The target is a DUF222 domain-containing protein from Chloroflexota, and the sequence given may be one domain of it.

Target sequence: MIDADLRADLAARLEVARRALLGAMEGLTERDFATDLGEGETVVRLLANLAAAEHQAVGEAGGTSSQRGPAEKPLPPQVVHDLAGARYRILRCVDDDDADEAHVRTLVAEVERLEAAAVERIRDRPPAPPPPPSIPVIGR

Starting minibinder sequence: EEEEEEEEDETFEELLRLAISFSRSVDRRLTKLIRRPPHDGVDPSSFEAREEKLQRAGDKLSDYAD

This is the structural model for those sequences.
Amino acid sequence: MIDADLRADLAARLEVARRALLGAMEGLTERDFATDLGEGETVVRLLANLAAAEHQAVGEAGGTSSQRGPAEKPLPPQVVHDLAGARYRILRCVDDDDADEAHVRTLVAEVERLEAAAVERIRDRPPAPPPPPSIPVIGR
Amino acid sequence: EEEEEEEEDETFEELLRLAISFSRSVDRRLTKLIRRPPHDGVDPSSFEAREEKLQRAGDKLSDYAD
Repeated sequence: MIDADLRADLAARLEVARRALLGAMEGLTERDFATDLGEGETVVRLLANLAAAEHQAVGEAGGTSSQRGPAEKPLPPQVVHDLAGARYRILRCVDDDDADEAHVRTLVAEVERLEAAAVERIRDRPPAPPPPPSIPVIGR
Repeated sequence: EEEEEEEEDETFEELLRLAISFSRSVDRRLTKLIRRPPHDGVDPSSFEAREEKLQRAGDKLSDYAD
């Protein structure tokens, strides 16, 4: 069983992690989301994979597929919504008096780790290239 | 062809900002509910209706993911 002190601690840790993740996405342009972080994994792909991993980590023992593939063609606002859905499910587990304490502690730690790693990769992304000189611009 | 940068950036930026704002609102409200009990001045039916809407949004996202 999860008591109120543990529940508050887990929720606060999740809030800190999500605030950093959303902060890392705030102000990114469409081109930033398309930036390759290595080996063809773009920022938006990273975040779609993160959302799928969080949904899988929450896990539904009651007959939901144990595998949930990431979106085939992820769009950044859709991915942010998907992350919000995963966070809701995670917080419902934290709020569940009947949840297994060890499982919830592991879930929160895994989500914390995944989100922190994503933030680091986004912040380490290659700098946006300067705008290409596409046309002779005079007076600009 | 004309709407390449200016309108797409404005629409993208707005949609992203709305999605982030929604996510922050959900996270903050649920976290506050979990960390402290409700006060008498808070309308419980308002929280219940909001949670129902959030749950329906999650169900819609799950339907598209399946």

All structures here are computed, and every gain, loss or preservation of binding is a prediction rather than a measurement.

The first trial makes the substitution R24H in the binder's first helix, where R24 forms a salt bridge with the target's E26. The variant is predicted to bind more weakly, and it cannot be placed reliably on the target. Histidine is shorter than arginine and mostly uncharged at neutral pH, so it probably cannot maintain the ion pair. The starting design remains the template, the best design so far, on which each trial is built.

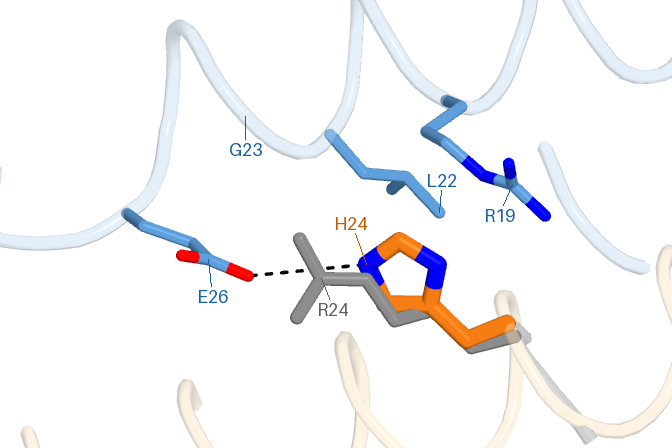
R24H beside the target's R19, L22, G23 and E26, with the old side chain in gray, the new one in orange and target residues in blue. Only one of the repeated predictions is pictured each time, with dashes for its possible hydrogen bonds; only those that persist from model to model count as bonds in the text.

Trial 2 introduces R50V in the binder's second helix, replacing an arginine that has no consistent contact with the target. The substitution is predicted to strengthen binding. V50 rests against the target's Y88, while the binder's F47 gains a backbone hydrogen bond to Y88 and contacts with the target's R92 and D95. A compact nonpolar group probably suits the tyrosine ring better than a long, charged one, letting this part of the helix settle against the target. R50V enters the template.

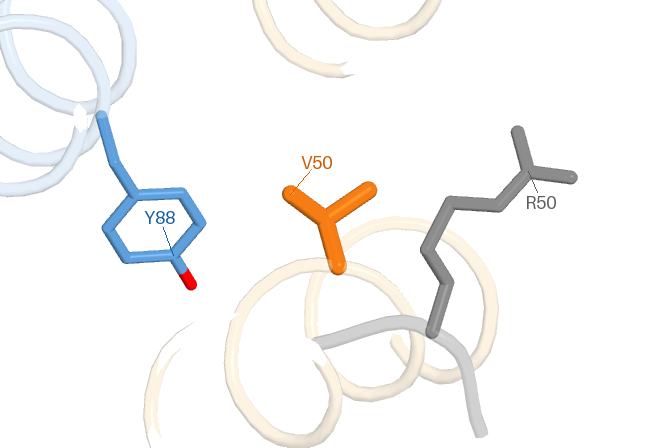
R50V and the target's Y88, with the earlier binder superimposed on the new pose.

Trial 3 combines I20K, D27R, F47E and L54I. In the first helix, I20 touches the target's L22, M25, E26 and V80, and D27 lies near the like-charged E15. In the second, F47 has the contacts just described, while L54 meets the target's A84, G85 and Y88 and makes a backbone hydrogen bond to H81. This variant ranks far worse, with no dependable bound arrangement. Placing charges at the nonpolar positions 20 and 47 is a plausible cause, but the trial cannot separate the four substitutions.

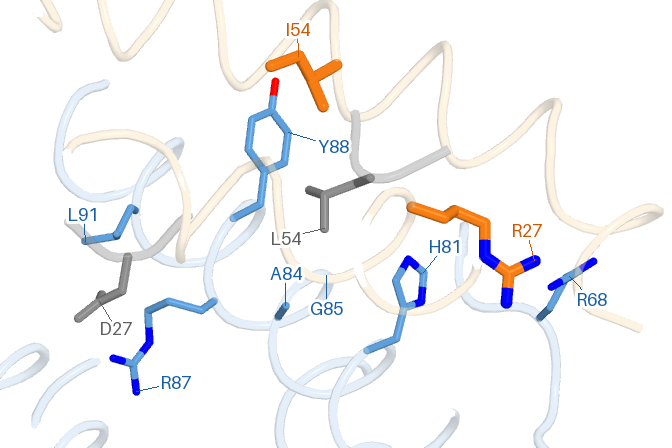
L54I and D27R among the target's R68, H81, A84, G85, R87, Y88 and L91, with the variant superimposed on the earlier design's pose.

In trial 4, L61V alters a second-helix leucine that lies against the target's P77, Q78 and H81. The predicted effect is negative. Valine keeps P77 and Q78 but no longer reaches H81, and a new contact between the binder's R24 and the target's L22 does not compensate. The extra length of leucine appears useful here, and L61 is retained.

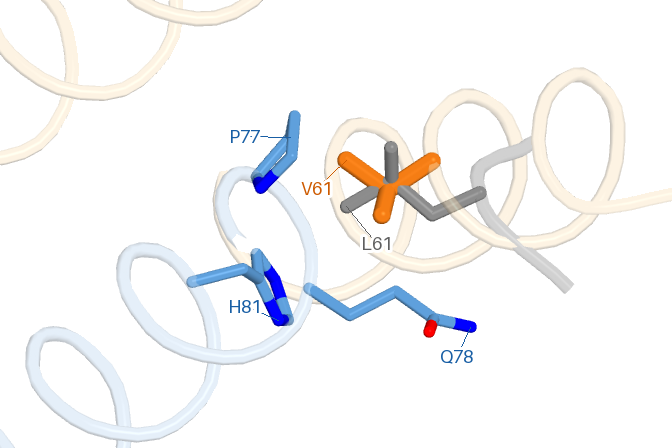
L61V with the target's P77, Q78 and H81.

Trial 5 tests I20F, at the isoleucine seated among the target's L22, M25, E26 and V80. The substitution is predicted to destabilize the complex greatly. Phenylalanine touches the same residues, while the binder's F12 and L16 gain the target's P77 and F12 loses T29. These contacts alone do not explain so large a penalty, although a rigid ring may fit poorly in a space that suits isoleucine.

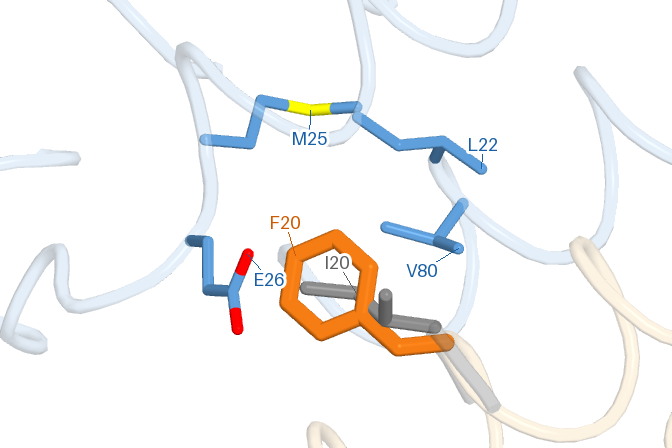
I20F among the target's L22, M25, E26 and V80.

Trial 6 makes F47T, replacing the phenylalanine that lies against the target's R92 and D95 and hydrogen-bonds to Y88 through its backbone. The variant is predicted to bind much more weakly, and its position on the target becomes uncertain. Threonine has the same backbone groups but little of the ring's surface, which suggests that the large side chain helps hold this end of the second helix in place.

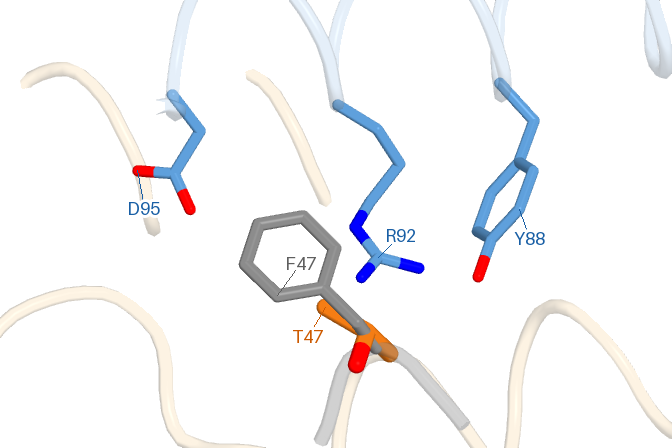
F47T near the target's Y88, R92 and D95.

In trial 7, F22M changes a first-helix residue that only grazes the target's H81. Predicted binding is essentially unchanged. Methionine makes no persistent target contact, and the binder's R24 picks up the target's L22. The ring probably contributes little in this template, which keeps F22.

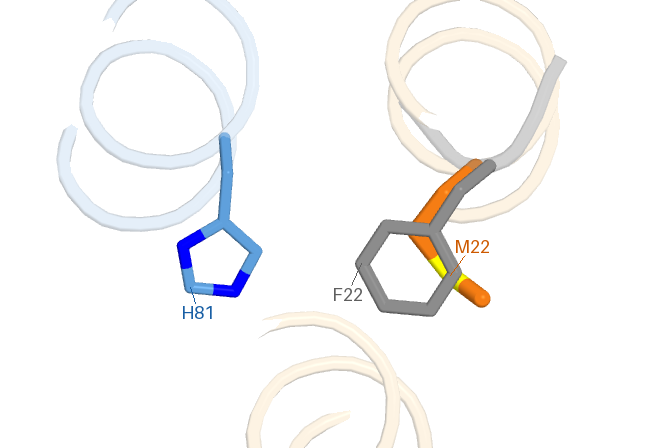
F22M and the target's H81.

Trial 8 places A19P in the first helix, where alanine sits against the target's P77 and V80. The predicted effect is strongly negative, and no trustworthy pose emerges. Proline lacks the amide hydrogen needed for helical hydrogen bonding, so it probably distorts the helix just where it meets the target.

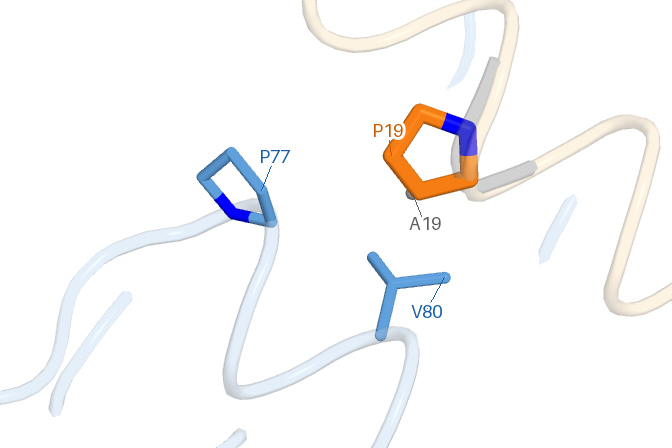
A19P facing the target's P77 and V80.

Trial 9 examines A57M, at a second-helix alanine that makes only glancing contact with the target's H81. The variant is predicted to bind more tightly. M57 lies against H81, the binder's F22 now also meets that histidine more fully, and the binder's R24 gains the target's L22. The long, flexible methionine probably fills space beside the histidine ring that alanine leaves open. A57M is carried forward.

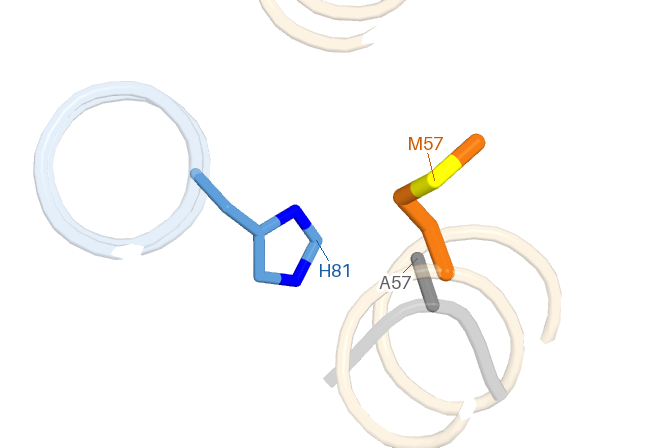
A57M beside the target's H81.

In trial 10, L16M replaces a first-helix leucine in contact with the target's F33 and P76. The design ranks about the same. Methionine keeps both partners and extends to P77 and V80, but the binder's I20 loses its own contact with V80. Contact seems to be redistributed between neighbors with no net benefit, and the template keeps L16.

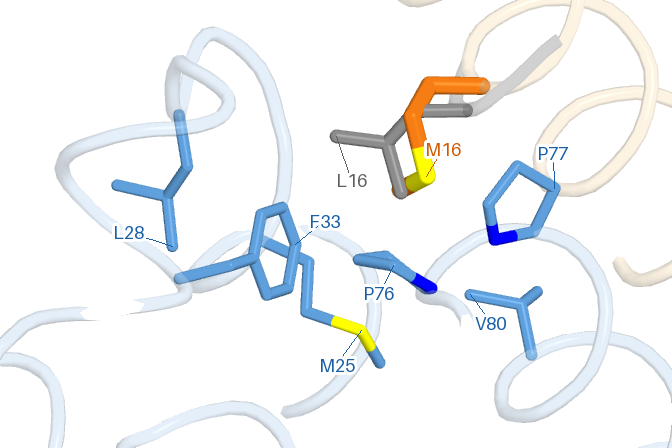
L16M among the target's M25, L28, F33, P76, P77 and V80.

Trial 11 tests L54I alone, at the leucine that covers the target's A84, G85 and Y88 and makes a backbone hydrogen bond to H81. The predicted effect is neutral. Isoleucine preserves the hydrogen bond and the Y88 contact, trading A84 and G85 for contact with H81. The site appears to accept either isomer, which makes L54I an unlikely sole cause of the outcome in trial 3. The template is unchanged.

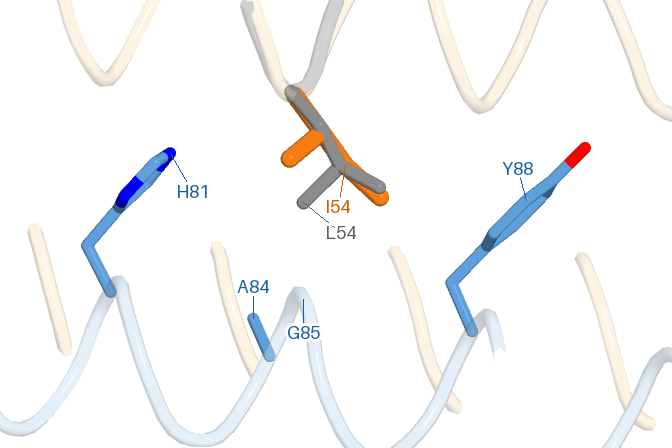
L54I with the target's H81, A84, G85 and Y88.

Trial 12 introduces I34V near the end of the first helix, where isoleucine touches the target's R7, A11, L91 and D95. The substitution is predicted to stabilize the complex. Valine gives up D95 but keeps the rest, while the binder's D27 gains contact with the target's R18 and the binder's R35 with A11. Removing a methyl group may allow the helix to seat more closely. V34 joins the template.

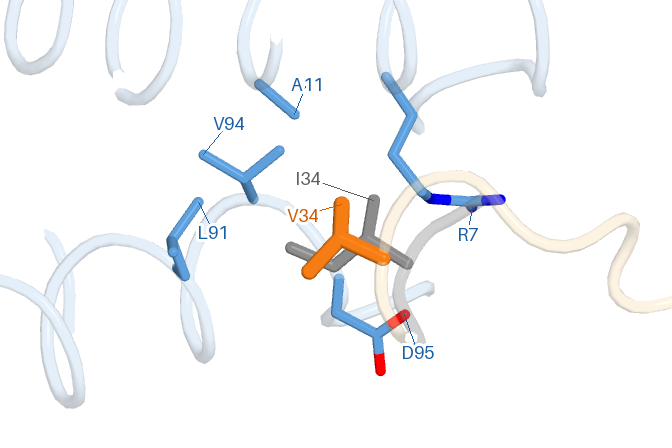
I34V among the target's R7, A11, L91, V94 and D95.

Trial 13 applies L16M to the updated template, in which L16 touches the target's F33. The substitution is predicted to leave binding much as it is. Methionine adds the target's P76 and P77, but the binder's I20 again loses V80, D27 loses the target's R18, and L54 trades the target's G85 for H81. The binder's D9 also comes near the like-charged E30 of the target. Gains and losses seem to cancel, and leucine stays.

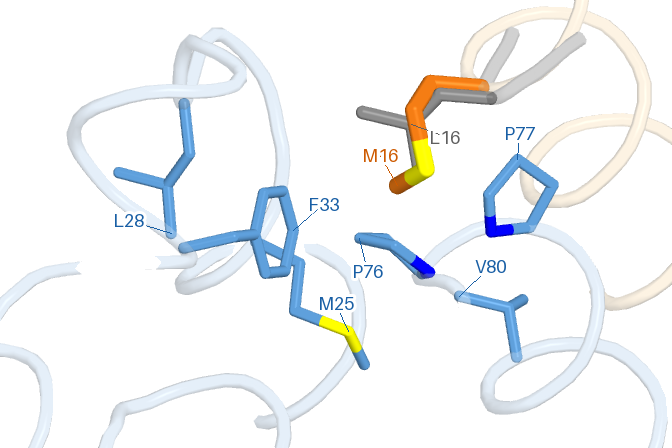
L16M in the updated template, with the target's M25, L28, F33, P76, P77 and V80.

Trial 14 combines S23A, T31S, P44E and E48R. In the first helix, S23 touches the target's L22 and T31 its E15, whereas P44 and E48 in the second helix have no stable target contacts. The combination ranks better. A23 keeps L22, S31 only brushes the target's A11, E15 and L91, E44 forms a salt bridge with the target's R92, and R48 remains without a regular partner. Elsewhere, the binder's R35 shifts from the target's A11 to A12, and the binder's E51 loses a hydrogen bond to Y88. The new ion pair and a helix-favoring alanine beside a leucine may both help, but neither is tested alone. All four substitutions are carried forward.

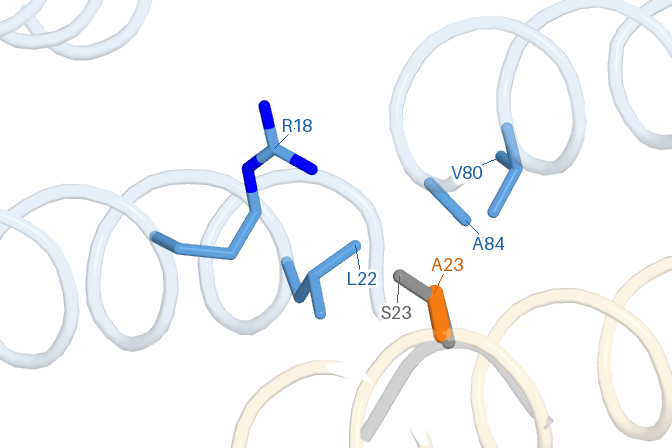
S23A with the target's R18, L22, V80 and A84.

Trial 15 returns to L16M, with the leucine now touching the target's F33 and P76. The ranking shows no clear change. Methionine adds the target's P77, and once more the binder's I20 loses V80. This recurring exchange suggests that the greater reach of methionine comes at its neighbor's expense, and it is not adopted.

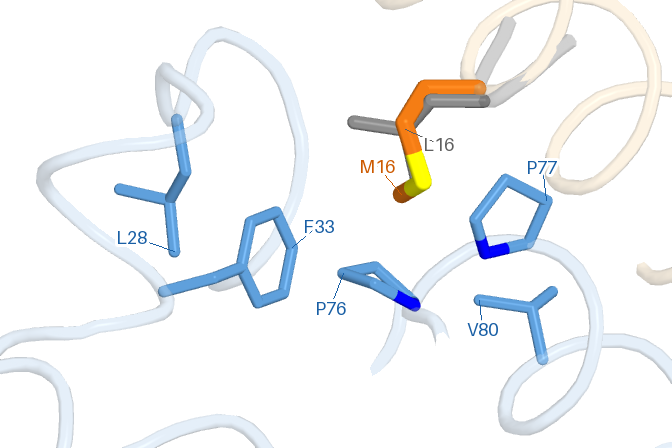
L16M near the target's L28, F33, P76, P77 and V80.

Trial 16 revisits L54I, where leucine still meets the target's A84, G85 and Y88 and keeps its backbone hydrogen bond to H81. The variant is predicted to bind about as tightly as the template. Isoleucine retains the hydrogen bond and touches H81, G85 and Y88, although the binder's V50 loses Y88. Nonpolar bulk of this size seems to serve whichever way it branches, and L54 remains.

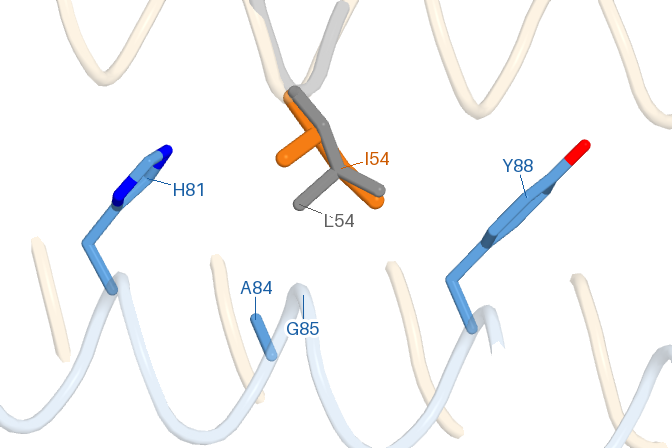
L54I in the current template, beside the target's H81, A84, G85 and Y88.

Trial 17 brings together L15I, I20V, V34Q and F47D. The binder's L15 touches the target's P77, I20 meets M25 and V80, V34 lies among R7, A11 and L91, and F47 rests on R92 and D95. The set is predicted to weaken binding severely, and the complex cannot be modelled with confidence. F47D is a reasonable suspect, since it removes the ring, as F47T does, and could put a negative charge near the target's D95. A polar glutamine at 34 or the altered shapes at 15 and 20 may also contribute. None is kept.

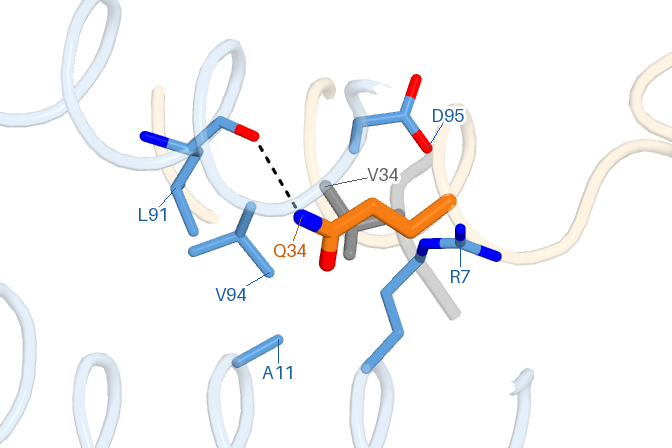
V34Q among the target's R7, A11, L91, V94 and D95.

Trial 18 makes F47W, at the phenylalanine lying against the target's R92 and D95. The predicted effect is positive. Tryptophan spans the target's Y88, L91, R92 and D95, with a backbone hydrogen bond to Y88 and a further hydrogen bond to D95. The binder's R36 gains contact with the target's R7 and hydrogen bonds to R7 and the backbone of D95, while the binder's R35 loses A12. The indole probably suits this site because it joins a broad aromatic face to a hydrogen-bond donor. F47W enters the template.

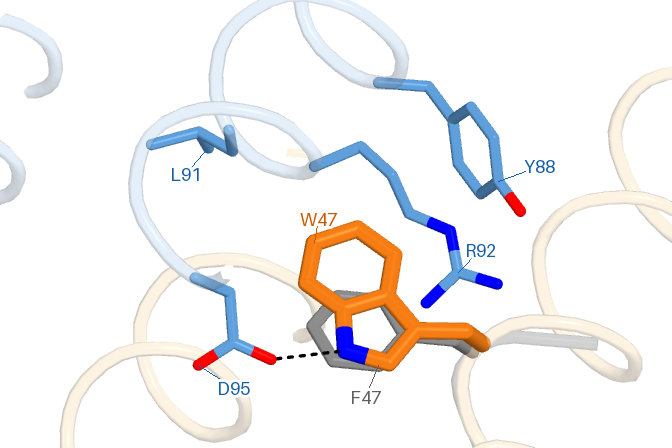
F47W against the target's Y88, L91, R92 and D95.

The resulting design is the best overall. It carries S23A, T31S, I34V, P44E, F47W, E48R, R50V and A57M, ranks far better than the starting design, and has a confidently predicted interface.

Final sequence: EEEEEEEEDETFEELLRLAISFARSVDRRLSKLVRRPPHDGVDESSWRAVEEKLQRMGDKLSDYAD

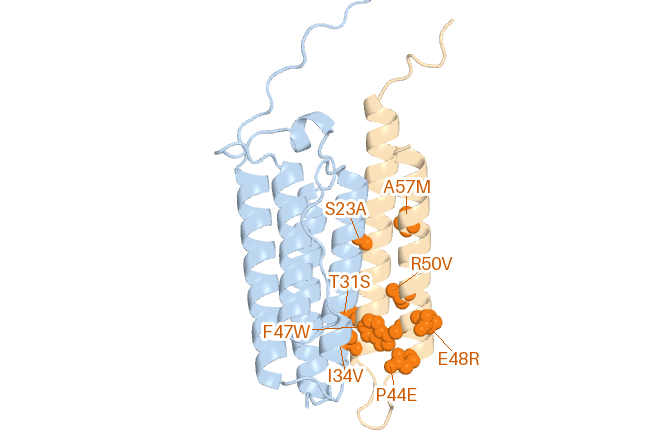
The final complex, with the target in pale blue, the binder in pale orange and the side chains that differ from the start as orange spheres.

The predictions favor a binder that lays nonpolar side chains from both helices along this target. On the second helix, they favor a large aromatic residue at 47, preferably tryptophan, against the target's Y88, L91, R92 and D95, and a compact valine at 50 beside Y88. Leucine or isoleucine serves at 54, while methionine at 57 and leucine at 61 have the length to reach the target's H81.

On the first helix, the modelled interface runs from the binder's F12 and L16 at the target's F33 and P76, through A19 and I20 at its V80, to L30 and V34 at its L91. Fit appears to count for more than size, since isoleucine is preferred to phenylalanine at 20 and valine to isoleucine at 34, while methionine offers no advantage at 16 or 22. Among the charged positions, arginine at 24, paired with the target's E26, has the most direct support. Salt bridges from the binder's D27, R35, R36 and E44 to the target's R87, E15, D95 and R92, respectively, are also modelled, though none is tested in isolation.

The predictions argue against proline at 19, an aromatic ring at 20, histidine at 24, a shorter side chain at 61 and a small polar residue at 47. Charges at 20 and 47 also look unfavorable, although that evidence comes only from combined substitutions.